Minibinder variants against a Cupriavidus carboxypeptidase regulatory-like domain

A phenylalanine lies exposed on the strands of this site, among smaller nonpolar residues with charged ones around them. The target is a carboxypeptidase regulatory-like domain-containing protein from Cupriavidus, and the binder is a helical miniprotein of 87 residues. All structures and binding changes here are computed rather than measured.

Target sequence: MPTMARHEVVYASGGNDEADVKAMLAIADRFNVRLTIVDAARGEPLHGTAVFLVGRSGGSALHVTEAGPMFYLQLPAGDYRLAIGYQDWLQLTDIVVDGQPLDLTFRLPADTPAENWLFCRLANGNHAAAAVL

Starting binder: SEAAREIAGNILQMFKNIPKKSVLLLAMFAKTQFKDVMGFSESNPNFKKLVKILKKLVKLKRADDPGYESAVDELEEIMEALLKELQ

Backbone model:
């Protein structure tokens, strides 16, 4: 995948097929936050997610729709709120970026029934929740 | 306070370019910033207005309603009111 920059955030999104996985692995060491996004039921690569990120002290911000199963970020040191969304599910986490790379795996429902909408408190950690306002 | 203004501005810019399939997710994300990061109470009148405009944005975006753009302007006004409370 080509590397993209948005709001001073350099990112790469890919992992959509075998060749793209190889390309992402070849550039992984250029990024300090590396996300793997899979479905919760089978651990299979999950496509077409949304990624939202804001620095908790301001600064860097990013939103990307149609993110691939491999999503890499080059972030300045700091505290961030990161969210991964798929269909009506949002998984939220707070991360600290320092001198060590972060490798994170997000597991989201891929087949949540439309009639079962759930509202969850996102401040209680990395919990996937049905999006209800 | 300066951090909160930058966060709000970043969120506002996200609403200007969000596709309809993701607008509800962005609305939830935005709500968490004002409630959990900035600390506004659910009983706060301007926070209640924020929740209402977030719901309106979702409805208008999903309907491809041209009123979405003016609703984004309304969001900005409500955010500004909330940010002034932090000063």

The binder's first helix runs beside the target's R56 to G59 loop, its second lies across the strands bearing that phenylalanine, F52, and its third reaches target D88 and L133. Each variant is compared with its parent, the best design so far.

The first variant combines N17Q, where the binder grazes target H63, with T32S, where it rests on target L122. The predicted outcome is a gain of affinity, and both mutations are kept. Q17 hydrogen bonds to H63, the backbone of S32 bonds to target R81, and S32 also meets target L92. Glutamine's longer reach may help, but neither mutation is tested alone.

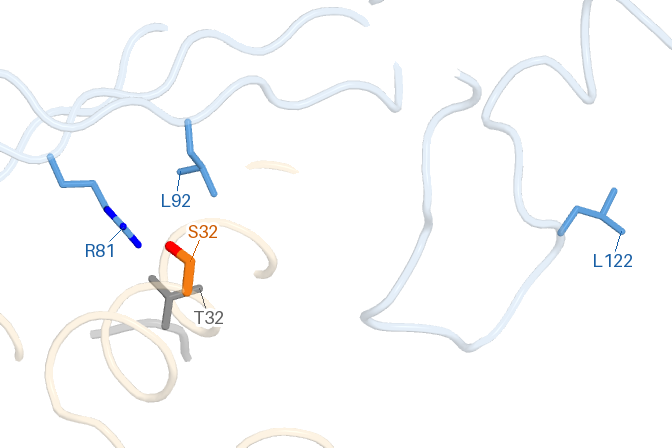
T32S near target R81, L92 and L122, with the old side chain gray, the new one orange and target residues blue. These views use one predicted model apiece and draw its polar contacts as dashes; only those that persist from model to model count as bonds in the text.

Q13E and I18D change a first-helix glutamine that skims target R6 and a loop isoleucine lying against target F52. In the model, the pair hurts binding severely and is dropped. No reliable bound arrangement emerges. A likely cause is that aspartate sheds water beside an aromatic ring that cannot compensate its charge, though Q13E may contribute.

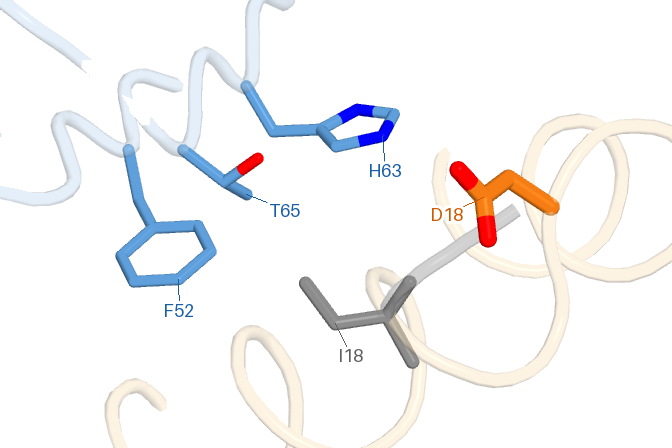
I18D laid onto the parent's pose, with target F52, H63 and T65.

E6K reverses the charge of a first-helix residue that touches target G58 and hydrogen bonds to the backbone of G59. It appears to improve predicted binding and joins the parent. K6 keeps only the G58 contact, but binder I7 now reaches target V54, and binder N10 and S32 gain hydrogen bonds to target G58 and R81. The benefit may come from the binder settling differently.

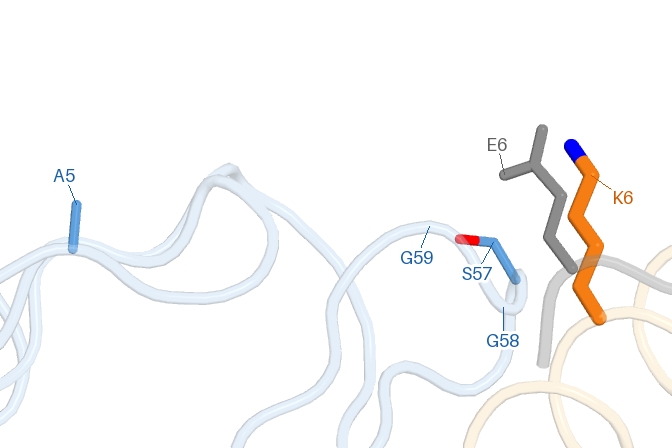
E6K with target A5, S57, G58 and G59.

F29E replaces a second-helix ring that lies against target F52, L53, V54, R81, A83 and L92. The prediction is a large loss of affinity, so F29 stays. The variant cannot be placed with confidence. Glutamate probably leaves this mostly nonpolar patch poorly covered while burying a charge, even with R81 nearby.

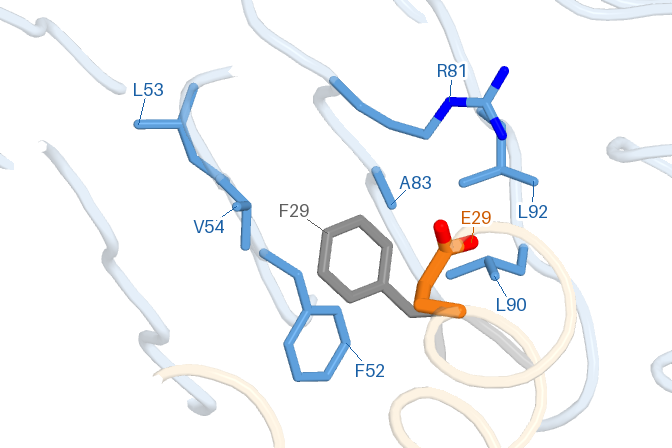
F29E laid onto the parent's pose, with target F52, L53, V54, R81, A83, L90 and L92.

K6G and M14Y alter the first helix where it meets target G58 and H63. Together they hurt computed binding badly and are set aside, with no dependable complex to inspect. Glycine may loosen the helix, and tyrosine may be too rigid and bulky for methionine's space, but the effects cannot be separated.

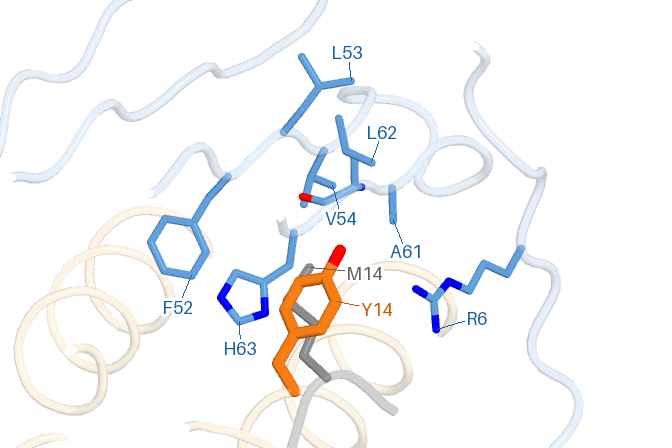
M14Y with target R6, F52, V54, A61 and H63.

Q33V shortens a second-helix side chain that leans on target R81. It appears to strengthen modelled binding and is carried forward. V33 sits against target V54, plausibly extending the nonpolar contact one turn beyond binder F29. Elsewhere, F29 loses touch with target L92, and the hydrogen bond from binder Q17 to target H63, absent in the parent, returns.

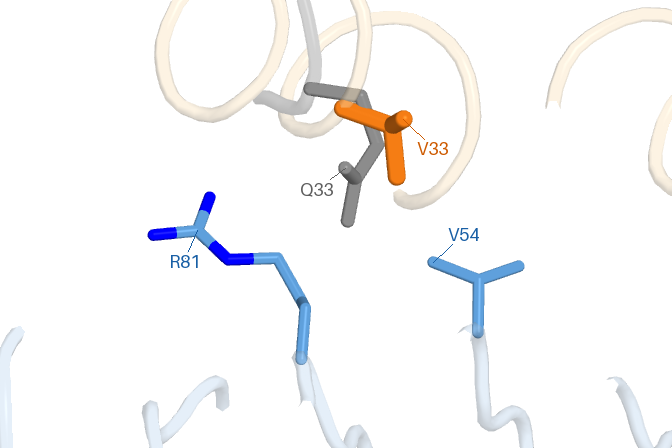
Q33V with target V54 and R81.

K31Y puts a ring on the second helix where lysine touches the target's terminal L133. Predicted affinity is about the same, and the parent stands. Tyrosine meets target V132 instead, apparently trading one peripheral contact for another.

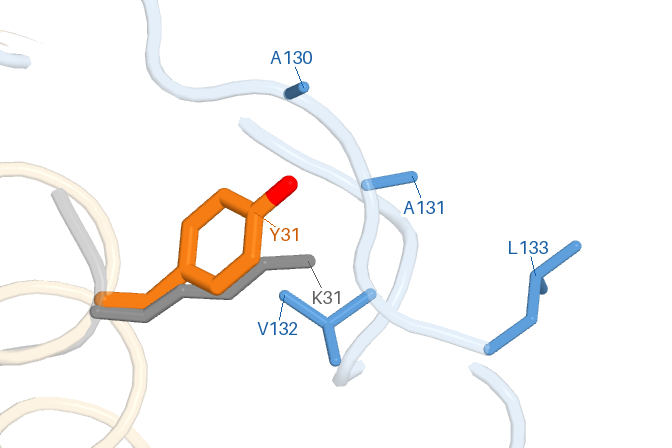
K31Y with target A130, A131, V132 and L133.

L24K replaces a leucine early in the second helix that contacts target D88 and W117. It neither helps nor hurts modelled binding appreciably and is not kept. Lysine forms a salt bridge with D88 but leaves W117. Exposed salt bridges often yield little, since water already stabilizes both charges.

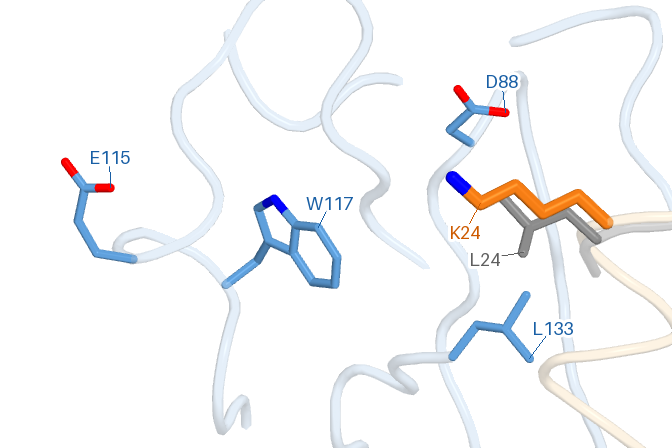
L24K with target D88, E115, W117 and L133.

I11V trims a first-helix residue just within reach of target V54, while K55R changes a third-helix residue resting on target L133. The pair appears to have little effect on predicted binding, and the parent remains. V11 still only brushes V54, and R55 hardly meets L133, suggesting that neither contact bears much load.

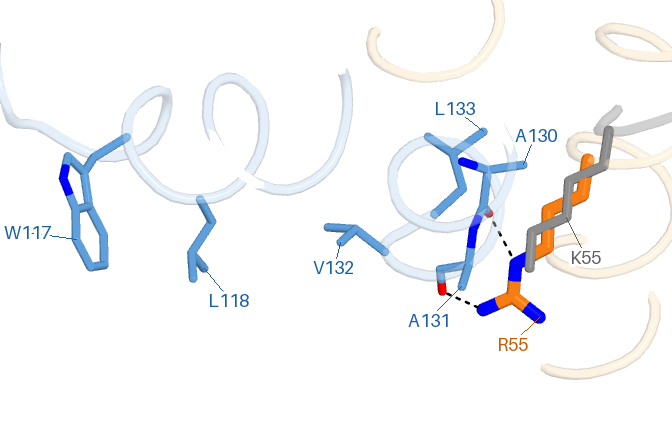
K55R with target W117, L118 and A130 to L133.

L25M changes a second-helix leucine set against target F52, G85, D88 and L90. The computed result is essentially unchanged affinity, so leucine stays. Methionine exchanges L90 for target Y86 and holds the other contacts. A nonpolar chain of similar size seems to do the same job.

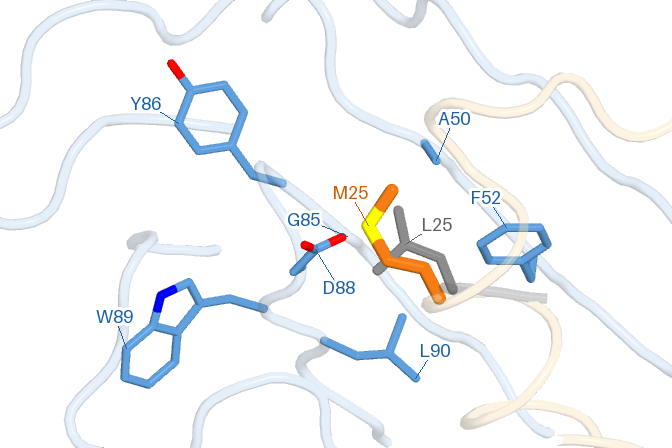
L25M with target F52, G85, Y86, D88 and L90.

A27I enlarges a second-helix residue with no consistent contact on the target. Modelled binding is neither clearly helped nor hurt, and alanine is retained. Isoleucine finds no lasting partner either. Target D88 loses its contact with binder L25 and its salt bridge with binder R62, which suggests that these contribute little.

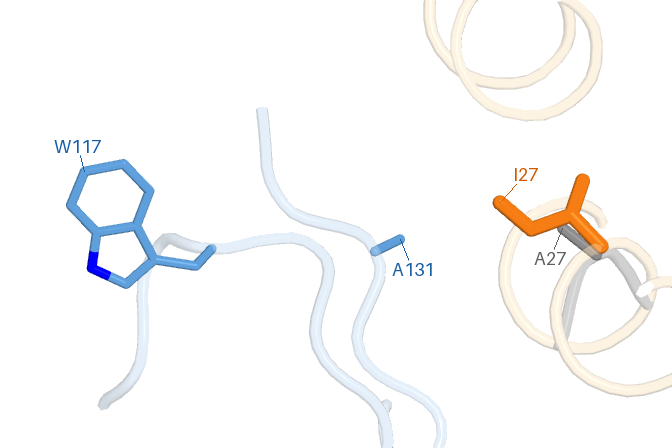
A27I with target W117 and A131.

S22Q changes a binder loop residue beside target T65, and F29T replaces the ring covering target F52, L53, V54, R81 and A83. Predicted affinity falls steeply, and both are discarded. Q22 gains hydrogen bonds to target H63 and the T65 backbone, but binder Q17 loses H63, and T29 only skims target F52, A83 and L90. The missing ring is the likeliest cause, though the exchange at H63 could also matter.

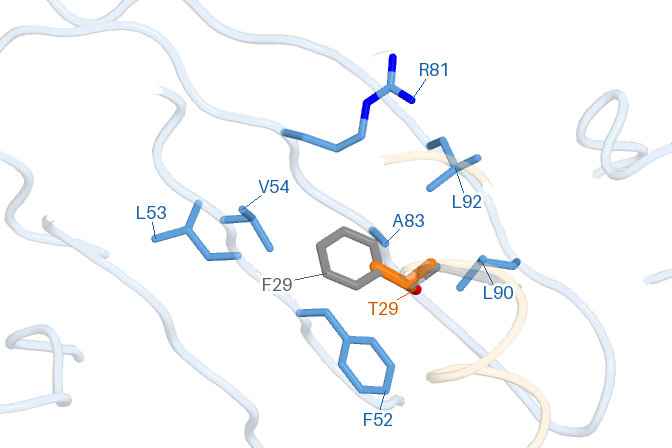
F29T with target F52, L53, V54, R81, A83, L90 and L92.

K31R keeps the positive charge on a binder residue that touches target L133. It leaves computed binding about level and is not adopted. Arginine settles on no target residue, so the L133 contact looks dispensable, as it does with tyrosine here.

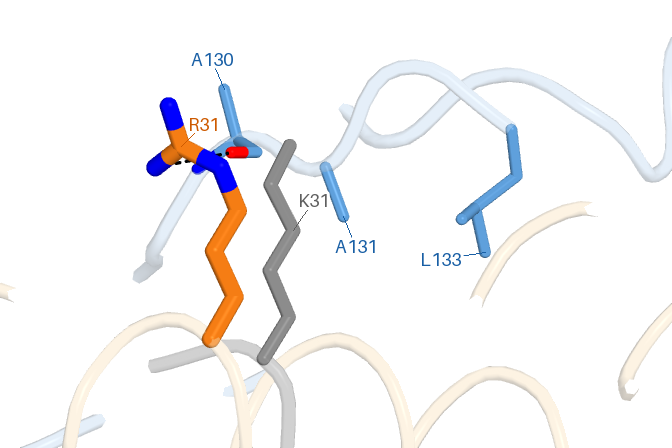
K31R with target A130, A131 and L133.

K55F swaps the third-helix lysine lying against target L133 for an aromatic ring. It appears to make little difference to predicted binding, and lysine stays. F55 contacts target R121 instead. With lysine, arginine and phenylalanine faring alike, this edge of the site seems undemanding.

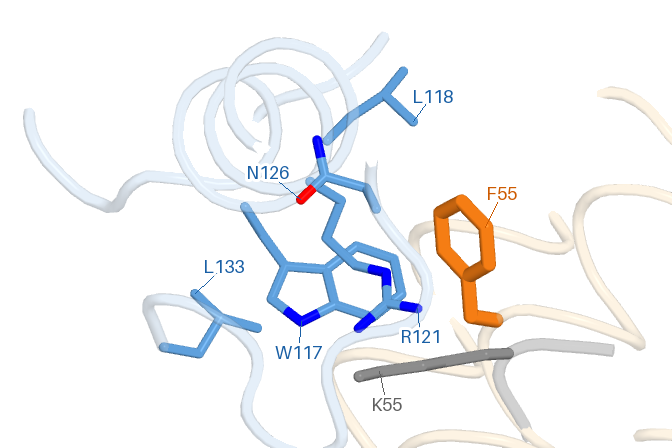
K55F with target W117, L118, R121, N126 and L133.

F29V replaces the binder's ring over target F52 and its neighbours, while V33Q restores the starting glutamine where valine meets target V54. The predicted outcome is a large loss of affinity, and the parent is unchanged. No trustworthy placement results. Earlier parents form an interface with Q33, so valine's small size at position 29 probably does most of the harm, compounded by undoing Q33V.

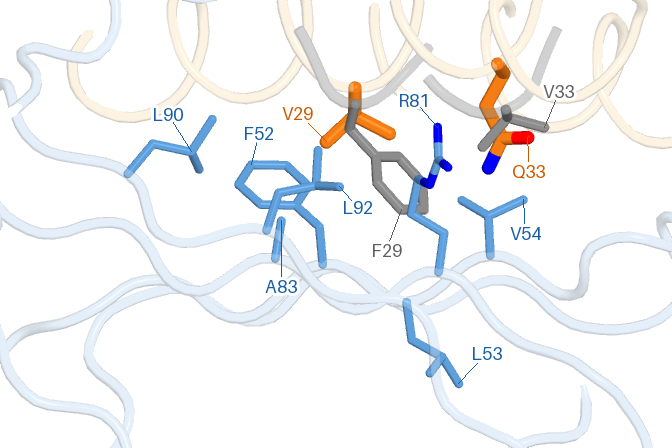
F29V and V33Q with target F52, L53, V54, R81, A83, L90 and L92.

L24W puts a large ring where the binder's leucine meets target D88 and W117. In the model it neither helps nor hurts noticeably, so leucine remains. Tryptophan touches D88 but not W117, while binder L25 and R62 lose their contacts with D88. As with lysine here, rearranging this rim seems to cost little.

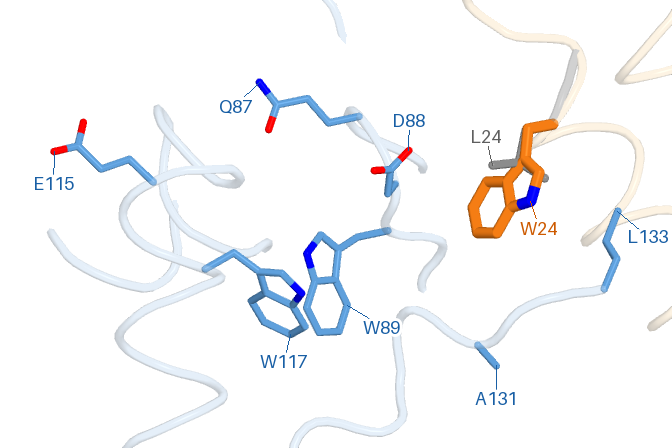
L24W with target Q87, D88, W89, E115 and W117.

The best design carries E6K, N17Q, T32S and Q33V. Its predicted binding is far better than that of the start, and its interface is modelled with confidence.

Final binder: SEAARKIAGNILQMFKQIPKKSVLLLAMFAKSVFKDVMGFSESNPNFKKLVKILKKLVKLKRADDPGYESAVDELEEIMEALLKELQ

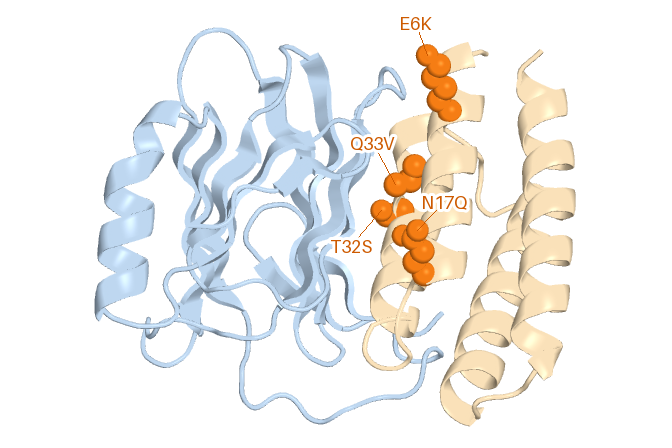
The final complex, with the target pale blue, the binder pale orange and side chains that differ from the start as orange spheres.

The predictions favor, above all, nonpolar cover for the target's strands around F52 and V54. Phenylalanine at binder position 29 is the apparent anchor, with I18, L26 and either leucine or methionine at 25 gathered around F52. Valine is preferred to glutamine at 33, where it joins binder I7 against V54.

Around that core, they favor lysine over glutamate at binder position 6, and Q17 and S32 as a pair, hydrogen bonding to target H63 and R81. Binder positions 11, 24, 27, 31 and 55 accept the substitutions tried without predicted gain, so the rim near target D88 and L133 looks less rewarding. The predictions argue against a charged or small side chain at 29, even with new hydrogen bonds elsewhere. On the weaker evidence of paired mutations, they also disfavor acidic residues at 13 and 18, and glycine at 6 with tyrosine at 14.